Tuning a minibinder against a terminase-like protein

The target is a terminase-like family protein from Alphaproteobacteria, possibly a single domain of it. The site lies mostly on the helices and loops near its N-terminus, where oily side chains sit beside charged ones. The binder is a helical protein of 85 residues.

Target sequence: MPFDALHDWCVGLERDLDPVARLSHWIGHAPDPWQVEAFTTQASEIALRVGRQAGKTSVLAARAVEELHVPDSLTICVAPAERQAKIIAREIGQQLRRTDLVITRSTLTELEMSNGARAVALPSTSDTIRGYPSVALLIIDECAFLQGENGGEDLISGVLPMLTKDGQVFFSSTPAGKNNYFARLFLDAKHGDGIHRIVVRGTDIPRLAEKVERMRRTLSATKFRQEIEVEMLADGQAYFDLSIIEQATSTTEVAICPKL

Starting binder: DEMERIEAAFARMSLEDQKNFIRILIEGQSKSGGFNPELYNSKRSLRARIAKYEEDVADPSYSELKKMAARYAIEIKKERLKELE

In silico complex, binder last:
């Protein structure tokens, strides 16, 4: 094709000048509006309550890839377990292949760039989390499912001071009831003004429509409400009591006719 | 080779034509149509990208086309950085 080299160069320049263009390139498809919002926010604290499989990991990895362009920067990704930490680390590594950044060291959980930038993924139980000073970007994935005291608050209070003055923290999860730190980001007025909250149900994402319909048929109603519609359900006791009441009402209506 | 010919032709253009060529190329390739000052990542990222382009401008192996594009990118990014401050 004539002008292939010029076109490729111009596409590269466009990606550098337009955050939406590079986000699209790194995640491998056109981003949803909520992904653009998460990628480009200027807020210091961001809370993503977005349906499962909607692309939270992809946009968080893209945000980490963006930070890796800053020389000597440090990105820390925390997940409840080592397996989950490895997932975001792998996604970051895959997206880096679509950049001009040069990886000088790569393990299952750590990436180091030739410009000195690093991304480190750790489980919430890691003893080494508190050993990282001057964190530019902190990603807390599956935040509603963090292990430990007070629904993850003790971990979070220990890691937030590691952020630099202009650092950013992303809290990302589907909900897991109301009694955890992630839920309090949406429910407690103390967090009100400073957090950029992004709430997107899987049912509101057009590109997921077929996947969501399959999940509606295969998941329990409770699981669908939590994971796809991102409802913060009542604590297990209160939620089960409400569900039992609804089921008993329906069963009572049926049982009235045929108690045999 | 194709790029070398384009770079040579660019170097012979007037300054005004060079600026216009860069603008047309970028706008012609972008479906988003332009730069929204509210669509930035961070001041850190803007500064890092500016610094990289400043190195490119100083690199004698870069063509005049690539240096002019880098100067254009620096100008846009500095303006966006100013909007964030």
């Amino acid at each position: 094709m004539p002008f292939d080299a010029l076109h490729d160069w111009c596409v590269g320049l466009e990606r550098d000048l337009d955050p939406v263009a590079r986000l699209s390139h790194w995640i491998g498809h056109a981003p949803d509006p909520w992904q653009v919002e998460a990628f480009t926010t200027q807020a210091s604290e961001i809370a993503l309550r977005v349906g499962r499989q909607a692309g939270k990991t992809s946009v968080l990895a893209a945000r980490a890839v963006e930070e890796l362009h800053v020389p000597d920067s440090l990105t820390i990704c925390v997940a409840p377990a080592e397996r989950q930490a490895k997932i975001i680390a792998r996604e970051i590594g895959q997206q880096l292949r679509r950049t001009d950044l040069v990886i000088t060291r790569s393990t299952l959980t750590e990436l180091e760039m030739s410009n000195g930038a690093r991304a480190v993924a750790l489980p919430s139980t890691s003893d080494t989390i508190r050993g990282y000073p001057s964190v530019a970007l902190l990603i807390i994935d599956e935040c509603a499912f963090l292990q430990g005291e007070n629904g993850g608050e003790d971990l979070i209070s220990g890691v937030l001071p590691m952020l630099t003055k202009d650092g950013q923290v992303f809290f990302s999860s589907t909900p897991a009831g109301k009694n955890n730190y992630f839920a309090r980001l949406f429910l407690d007025a103390k967090h009100g003004d400073g957090i950029h909250r992004i709430v997107v149900r899987g049912t509101d994402i057009p590109r997921l429509a077929e996947k969501v319909e399959r999940m509606r048929r295969t998941l329990s109603a409770t699981k669908f409400r939590q994971e796809i519609e991102v409802e913060m359900l009542a604590d297990g006791q209160a939620y089960f009591d409400l569900s039992i009441i609804e089921q008993a009402t329906s069963t009572t209506e049926v049982a009235i006719c045929p108690k045999l | 080779d194709e790029m070398e010919r384009i770079e040579a032709a660019f170097a012979r253009m007037s300054l005004e034509d060079q600026k216009n060529f860069i603008r047309i190329l970028i706008e012609g390739q972008s479906k988003s149509g332009g730069f929204n000052p509210e669509l930035y990542n961070s001041k850190r990222s803007l500064r890092a990208r500016i610094a990289k382009y400043e190195e490119d401008v100083a690199d004698p192996s870069y063509s005049e086309l690539k240096k002019m594009a880098a100067r254009y990118a620096i100008e846009i990014k500095k303006e966006r950085l100013k909007e964030l401050e």

All structures and outcomes here come from computation, and none from an assay. Each mutant carries edits to the binder and is compared with the baseline, the best design so far.

Would E2L be predicted to outcompete the baseline? No, it would plausibly lose by a wide margin. The binder's E2, in helix 1, lies against target F3 and hydrogen bonds to its backbone. Leucine touches target P2 and F3 but cannot make that bond, and its oily contact apparently falls short of replacing it.

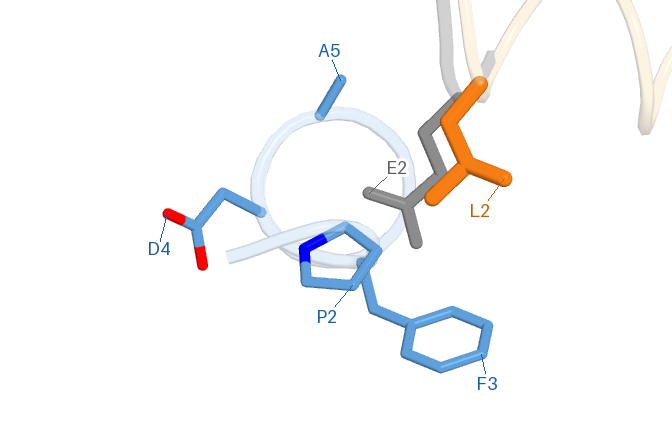
E2L near target P2, F3, D4 and A5, with the old side chain gray, the new one orange and target residues blue. Each close-up shows one of several predicted models, with close polar atoms joined by dashes; a bond that most other predictions lack is treated as absent in the text.

Would E2F, F35L and R80I together change predicted binding? Essentially no, and the baseline stays. Phenylalanine at 2 gives up the hydrogen bond but reaches target F3 and L6, so a broad ring may compensate. In the binder's central loop, F35 rests on target L17 and D18, whereas leucine only grazes L17. In helix 4, I80 loses arginine's faint contact with that same residue.

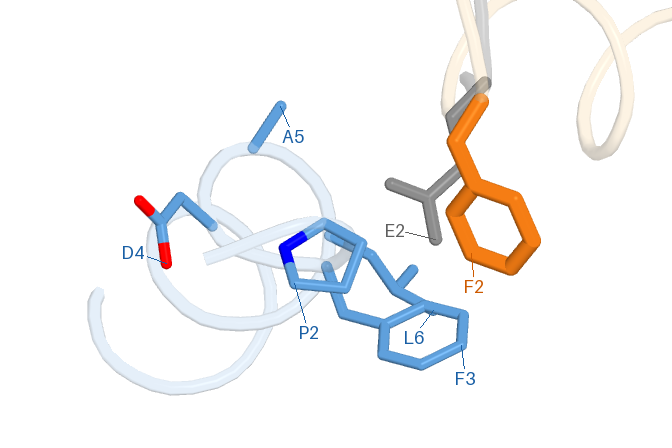
E2F beside target P2, F3, D4, A5 and L6.

Imagine the baseline with F35K, R44H and L84H. How would its predicted affinity compare? Far lower, and the model cannot place it reliably. The edits remove the ring from target L17, a helix 4 leucine from target Q42, and a well-connected arginine from helix 3. That R44 forms a salt bridge with target E67 and hydrogen bonds to the backbone of A136 and D166, a reach histidine probably cannot match. The blame cannot be divided among them.

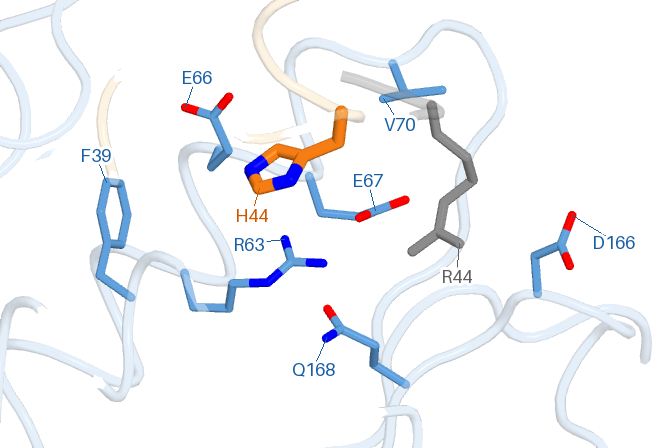
R44H laid onto the earlier pose, near target R63, E66, E67, V70 and D166.

Should we expect E2Y, I6Y and F35H to leave binding intact? No, the prediction is much worse, with no dependable placement. The binder's I6 normally meets target L6. Bulky tyrosines might crowd helix 1, while histidine is a more polar partner than phenylalanine for target L17, but these are guesses.

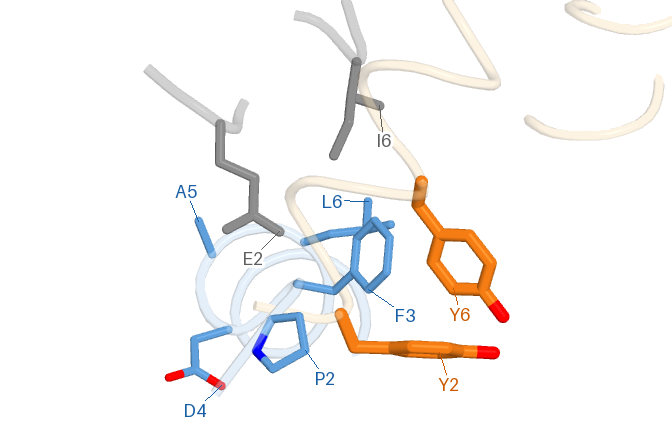
E2Y and I6Y laid onto the earlier pose, near target P2, F3 and L6.

With E2M, Q29H and L39F, is predicted binding stronger or weaker? Much weaker. Methionine touches target P2 but loses the hydrogen bond and contact with F3. In helix 2, H29 keeps glutamine's contact with target C10. The loop's new F39 extends from target T40 to V20 and V36, yet the wider contact does not rescue the mutant.

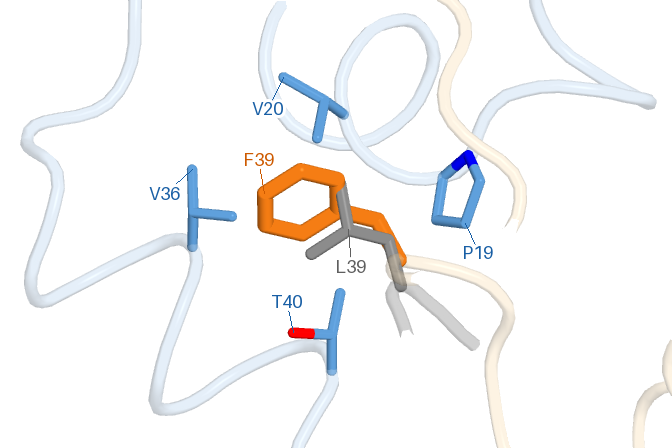
L39F among target P19, V20, V36 and T40.

Would Q29H alone be expected to beat the baseline? Yes, plausibly, and it becomes the new baseline. The histidine still touches target C10, and now also leans on target H7 and hydrogen bonds to it. A ring offering both a flat face and polar nitrogens seems to suit this spot. The previous loss therefore probably came from the other edits, or from the combination.

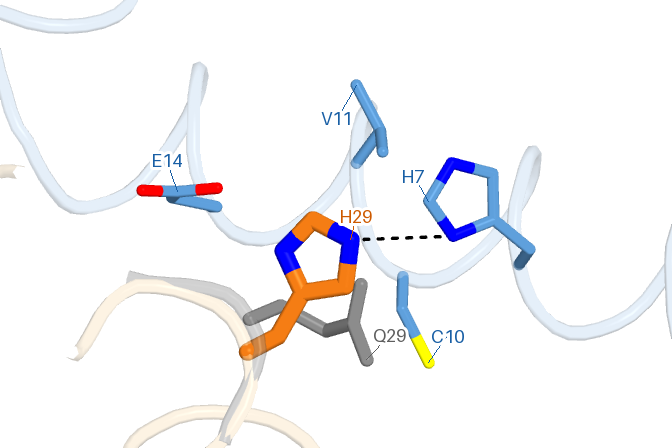
Q29H beside target H7, C10, V11 and E14.

Would I26M, P37M and K77L make the binder bind any differently? Yes, more strongly in the prediction, and all three carry forward. In helix 2, position 26 shifts from target L13 and L17 to C10 and L13. The loop's M37 settles against target L17, which proline only brushed. In helix 4, L77 trades lysine's salt bridge and hydrogen bond with target D16 for contact with L17. Surrounding that leucine with oily side chains may outweigh the lost polar bonds, though no edit is tested alone.

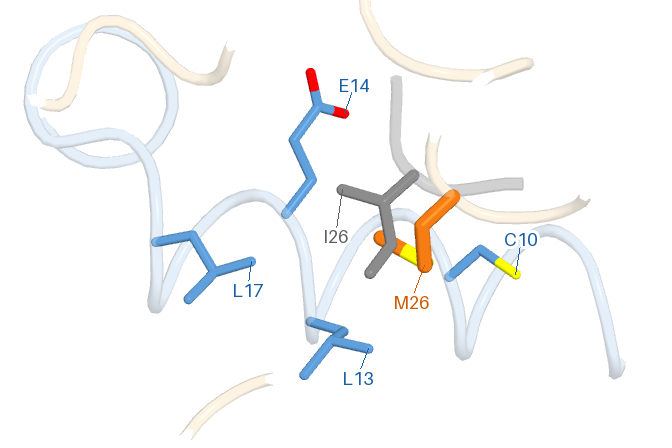
I26M near target C10, L13, E14 and L17.

Suppose the only edit is L25D. What happens to predicted affinity? It falls. In helix 2, L25 covers target L6 and C10, which aspartate hardly reaches. A short, charged side chain is probably a poor cover for this nonpolar patch.

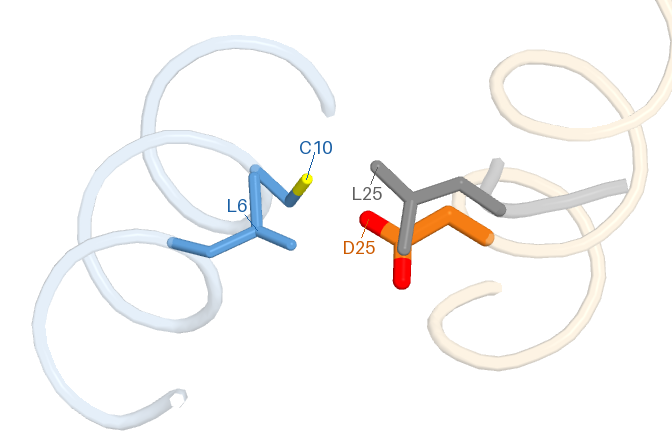
L25D facing target L6 and C10.

Should E2A, F35M and Y72F be expected to change binding? Yes, for the worse. Alanine loses the hydrogen bonds that E2 now makes to the backbone of target F3 and D4. Methionine keeps target L17 but drops the ring's contacts with E14 and D18. In helix 4, F72 sits more firmly on target L17 than tyrosine does, apparently without making up the difference.

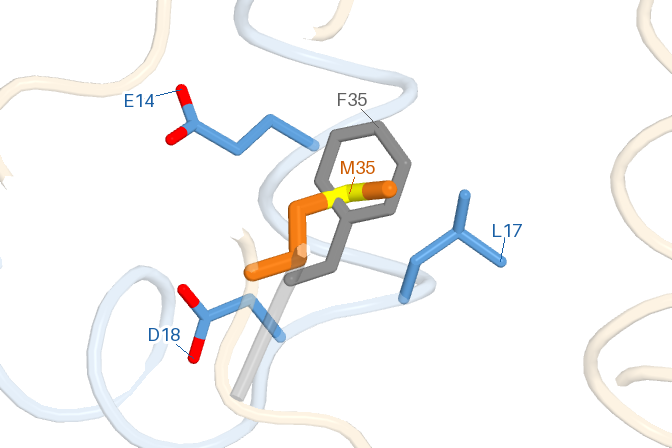
F35M beside target E14, L17 and D18.

Which word fits predicted binding with F35I, L39E and R49E, stronger or weaker? Weaker by far, with no trustworthy arrangement of the complex. In helix 3, R49 forms salt bridges with target D16 and E66, so glutamate would likely turn attraction into repulsion. The mutant also loses the ring at 35 and puts a charge at 39, near target P19, V20 and V36. Any of these could contribute.

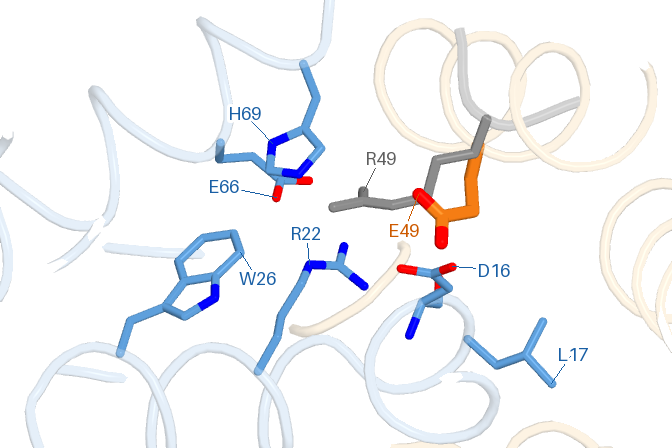
R49E laid onto the earlier pose, near target D16, R22, E66 and H69.

Would a mutant with M3E, F35K and Y40K outcompete the baseline? No, it is predicted to lose heavily. In helix 1, M3 spans target A5, L6 and W9, but glutamate keeps only L6. K35 finds no lasting partner, and K40 loses the loop tyrosine's seat on target P19 and R22. Charged side chains seem poor substitutes on these surfaces, at least together.

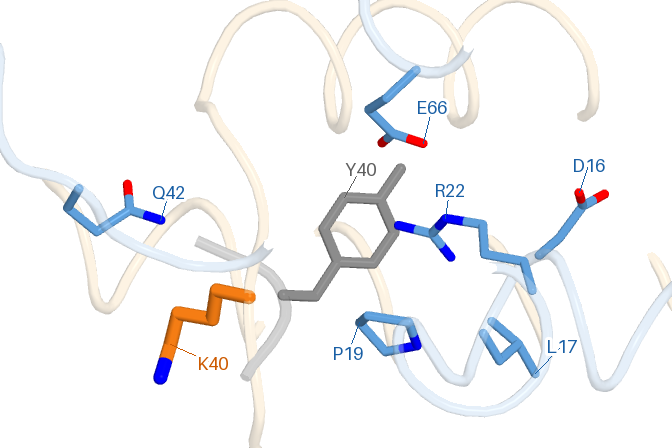
Y40K near target D16, L17, P19, R22 and Q42.

Would S30A, Y53F and A69G alter predicted binding? Yes, it strengthens, and this mutant becomes the baseline. Loop position 30 has no consistent contact before or after. In helix 3, F53 stays against target L13 and D16 but loses tyrosine's hydrogen bond to D16. In helix 4, G69 only skims target W9 and L13, where alanine rested on W9. These contacts do not explain the gain.

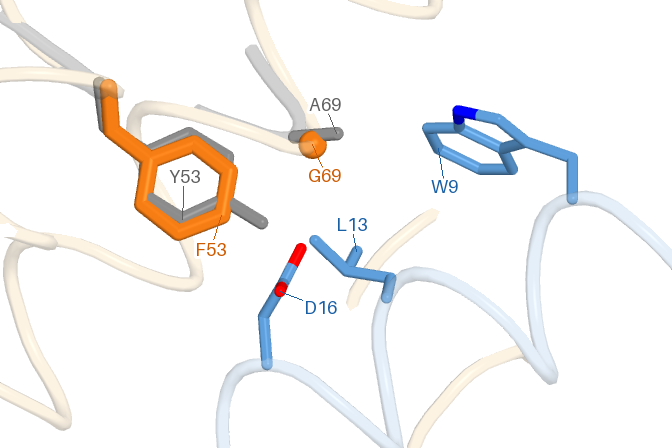
Y53F and A69G near target W9, L13 and D16.

Picture the baseline with M3V, R44K and A73D. How does its modelled affinity compare? It is lower. Valine loses target L6 and W9 and only brushes A5. Lysine keeps the salt bridge to target E67 but not the backbone hydrogen bonds to A136 and D166, suggesting that arginine supplies more than charge. In helix 4, D73 brings a negative charge close to target D16, another possible cost.

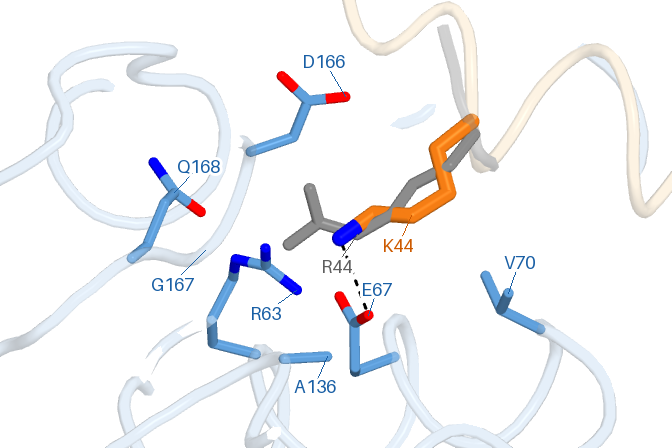
R44K near target R63, E67, V70, A136 and D166.

Should we expect binding to survive I6R, N41G and R44W unchanged? No, it is predicted to worsen sharply, and the binder shifts on the target. R6 leaves target F3 and L6 for D4 and A5. In the loop, G41 bonds through its backbone to target Q42, replacing asparagine's bond to T40. W44 spreads over target Q42, R63 and Q168 and bonds to D166, but the E67 salt bridge is gone. The new contacts seem not to repay the lost ones.

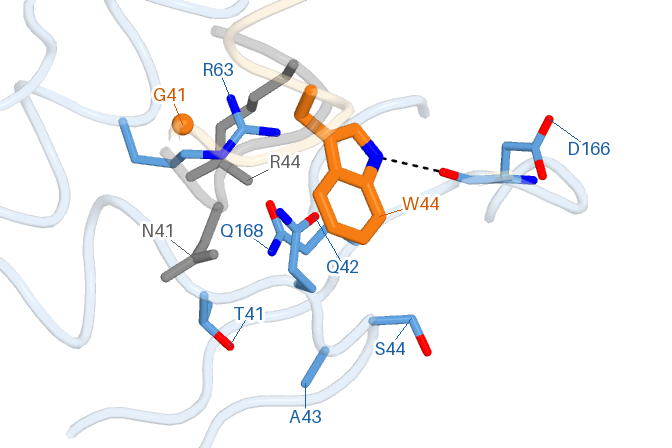
R44W and N41G near target Q42, R63, D166 and Q168, with the old binder laid onto the new pose.

Do E2H, G69N and A73I make predicted binding stronger or weaker? Far weaker. None of the new side chains holds a stable contact. The backbone bonds to target F3 and D4 vanish, and helix 2 loses contacts with target L6, W9 and C10. Larger residues at 69 and 73 may keep helix 4 from sitting close to the target, though their effect cannot be separated from that of E2H.

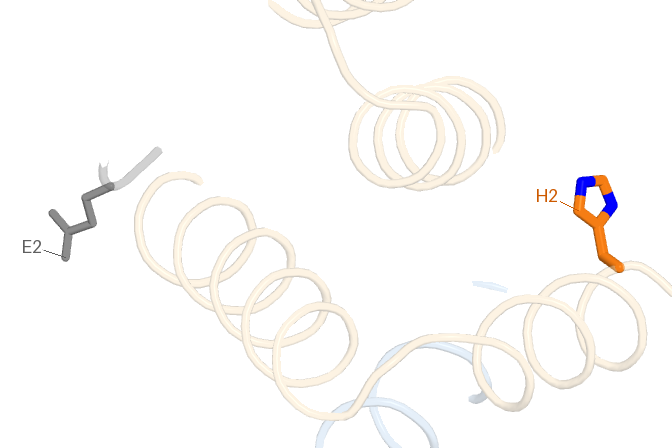
E2H with the old binder laid onto the new pose, where no target residue is near enough to draw.

The best design overall carries I26M, Q29H, S30A, P37M, Y53F, A69G and K77L. Its modelled interface is confident, and it is predicted to bind far better than the starting binder.

Final binder: DEMERIEAAFARMSLEDQKNFIRILMEGHAKSGGFNMELYNSKRSLRARIAKFEEDVADPSYSELKKMGARYAIEILKERLKELE

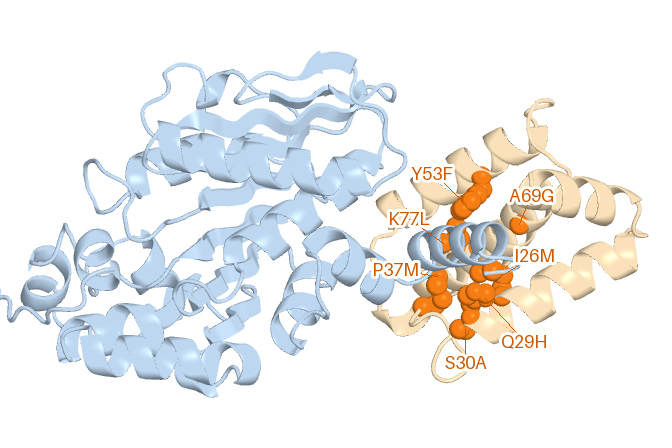
The final complex, with the target pale blue, the binder pale orange and the changed side chains as orange spheres.

The predictions favor a nonpolar cover for target L6, W9, C10, L13 and L17, supplied by binder residues such as M3, I6, L25, M26, F35, M37 and L77. Around it they favor specific polar partners: glutamate at 2 for the target's N-terminal backbone, histidine at 29 for target H7, arginine at 44 for target E67 and the nearby backbone, and arginine at 49 for target D16 and E66. Only positions 2, 25 and 29 are tested singly, so the rest is inferred from grouped edits.

The predictions disfavor charges on the oily patch, acids near target D16 and, more tentatively, larger side chains at 69 and 73. Replacing E2 or F35 is tolerated only in the mutant with phenylalanine at 2 and leucine at 35, and brings no predicted gain even there.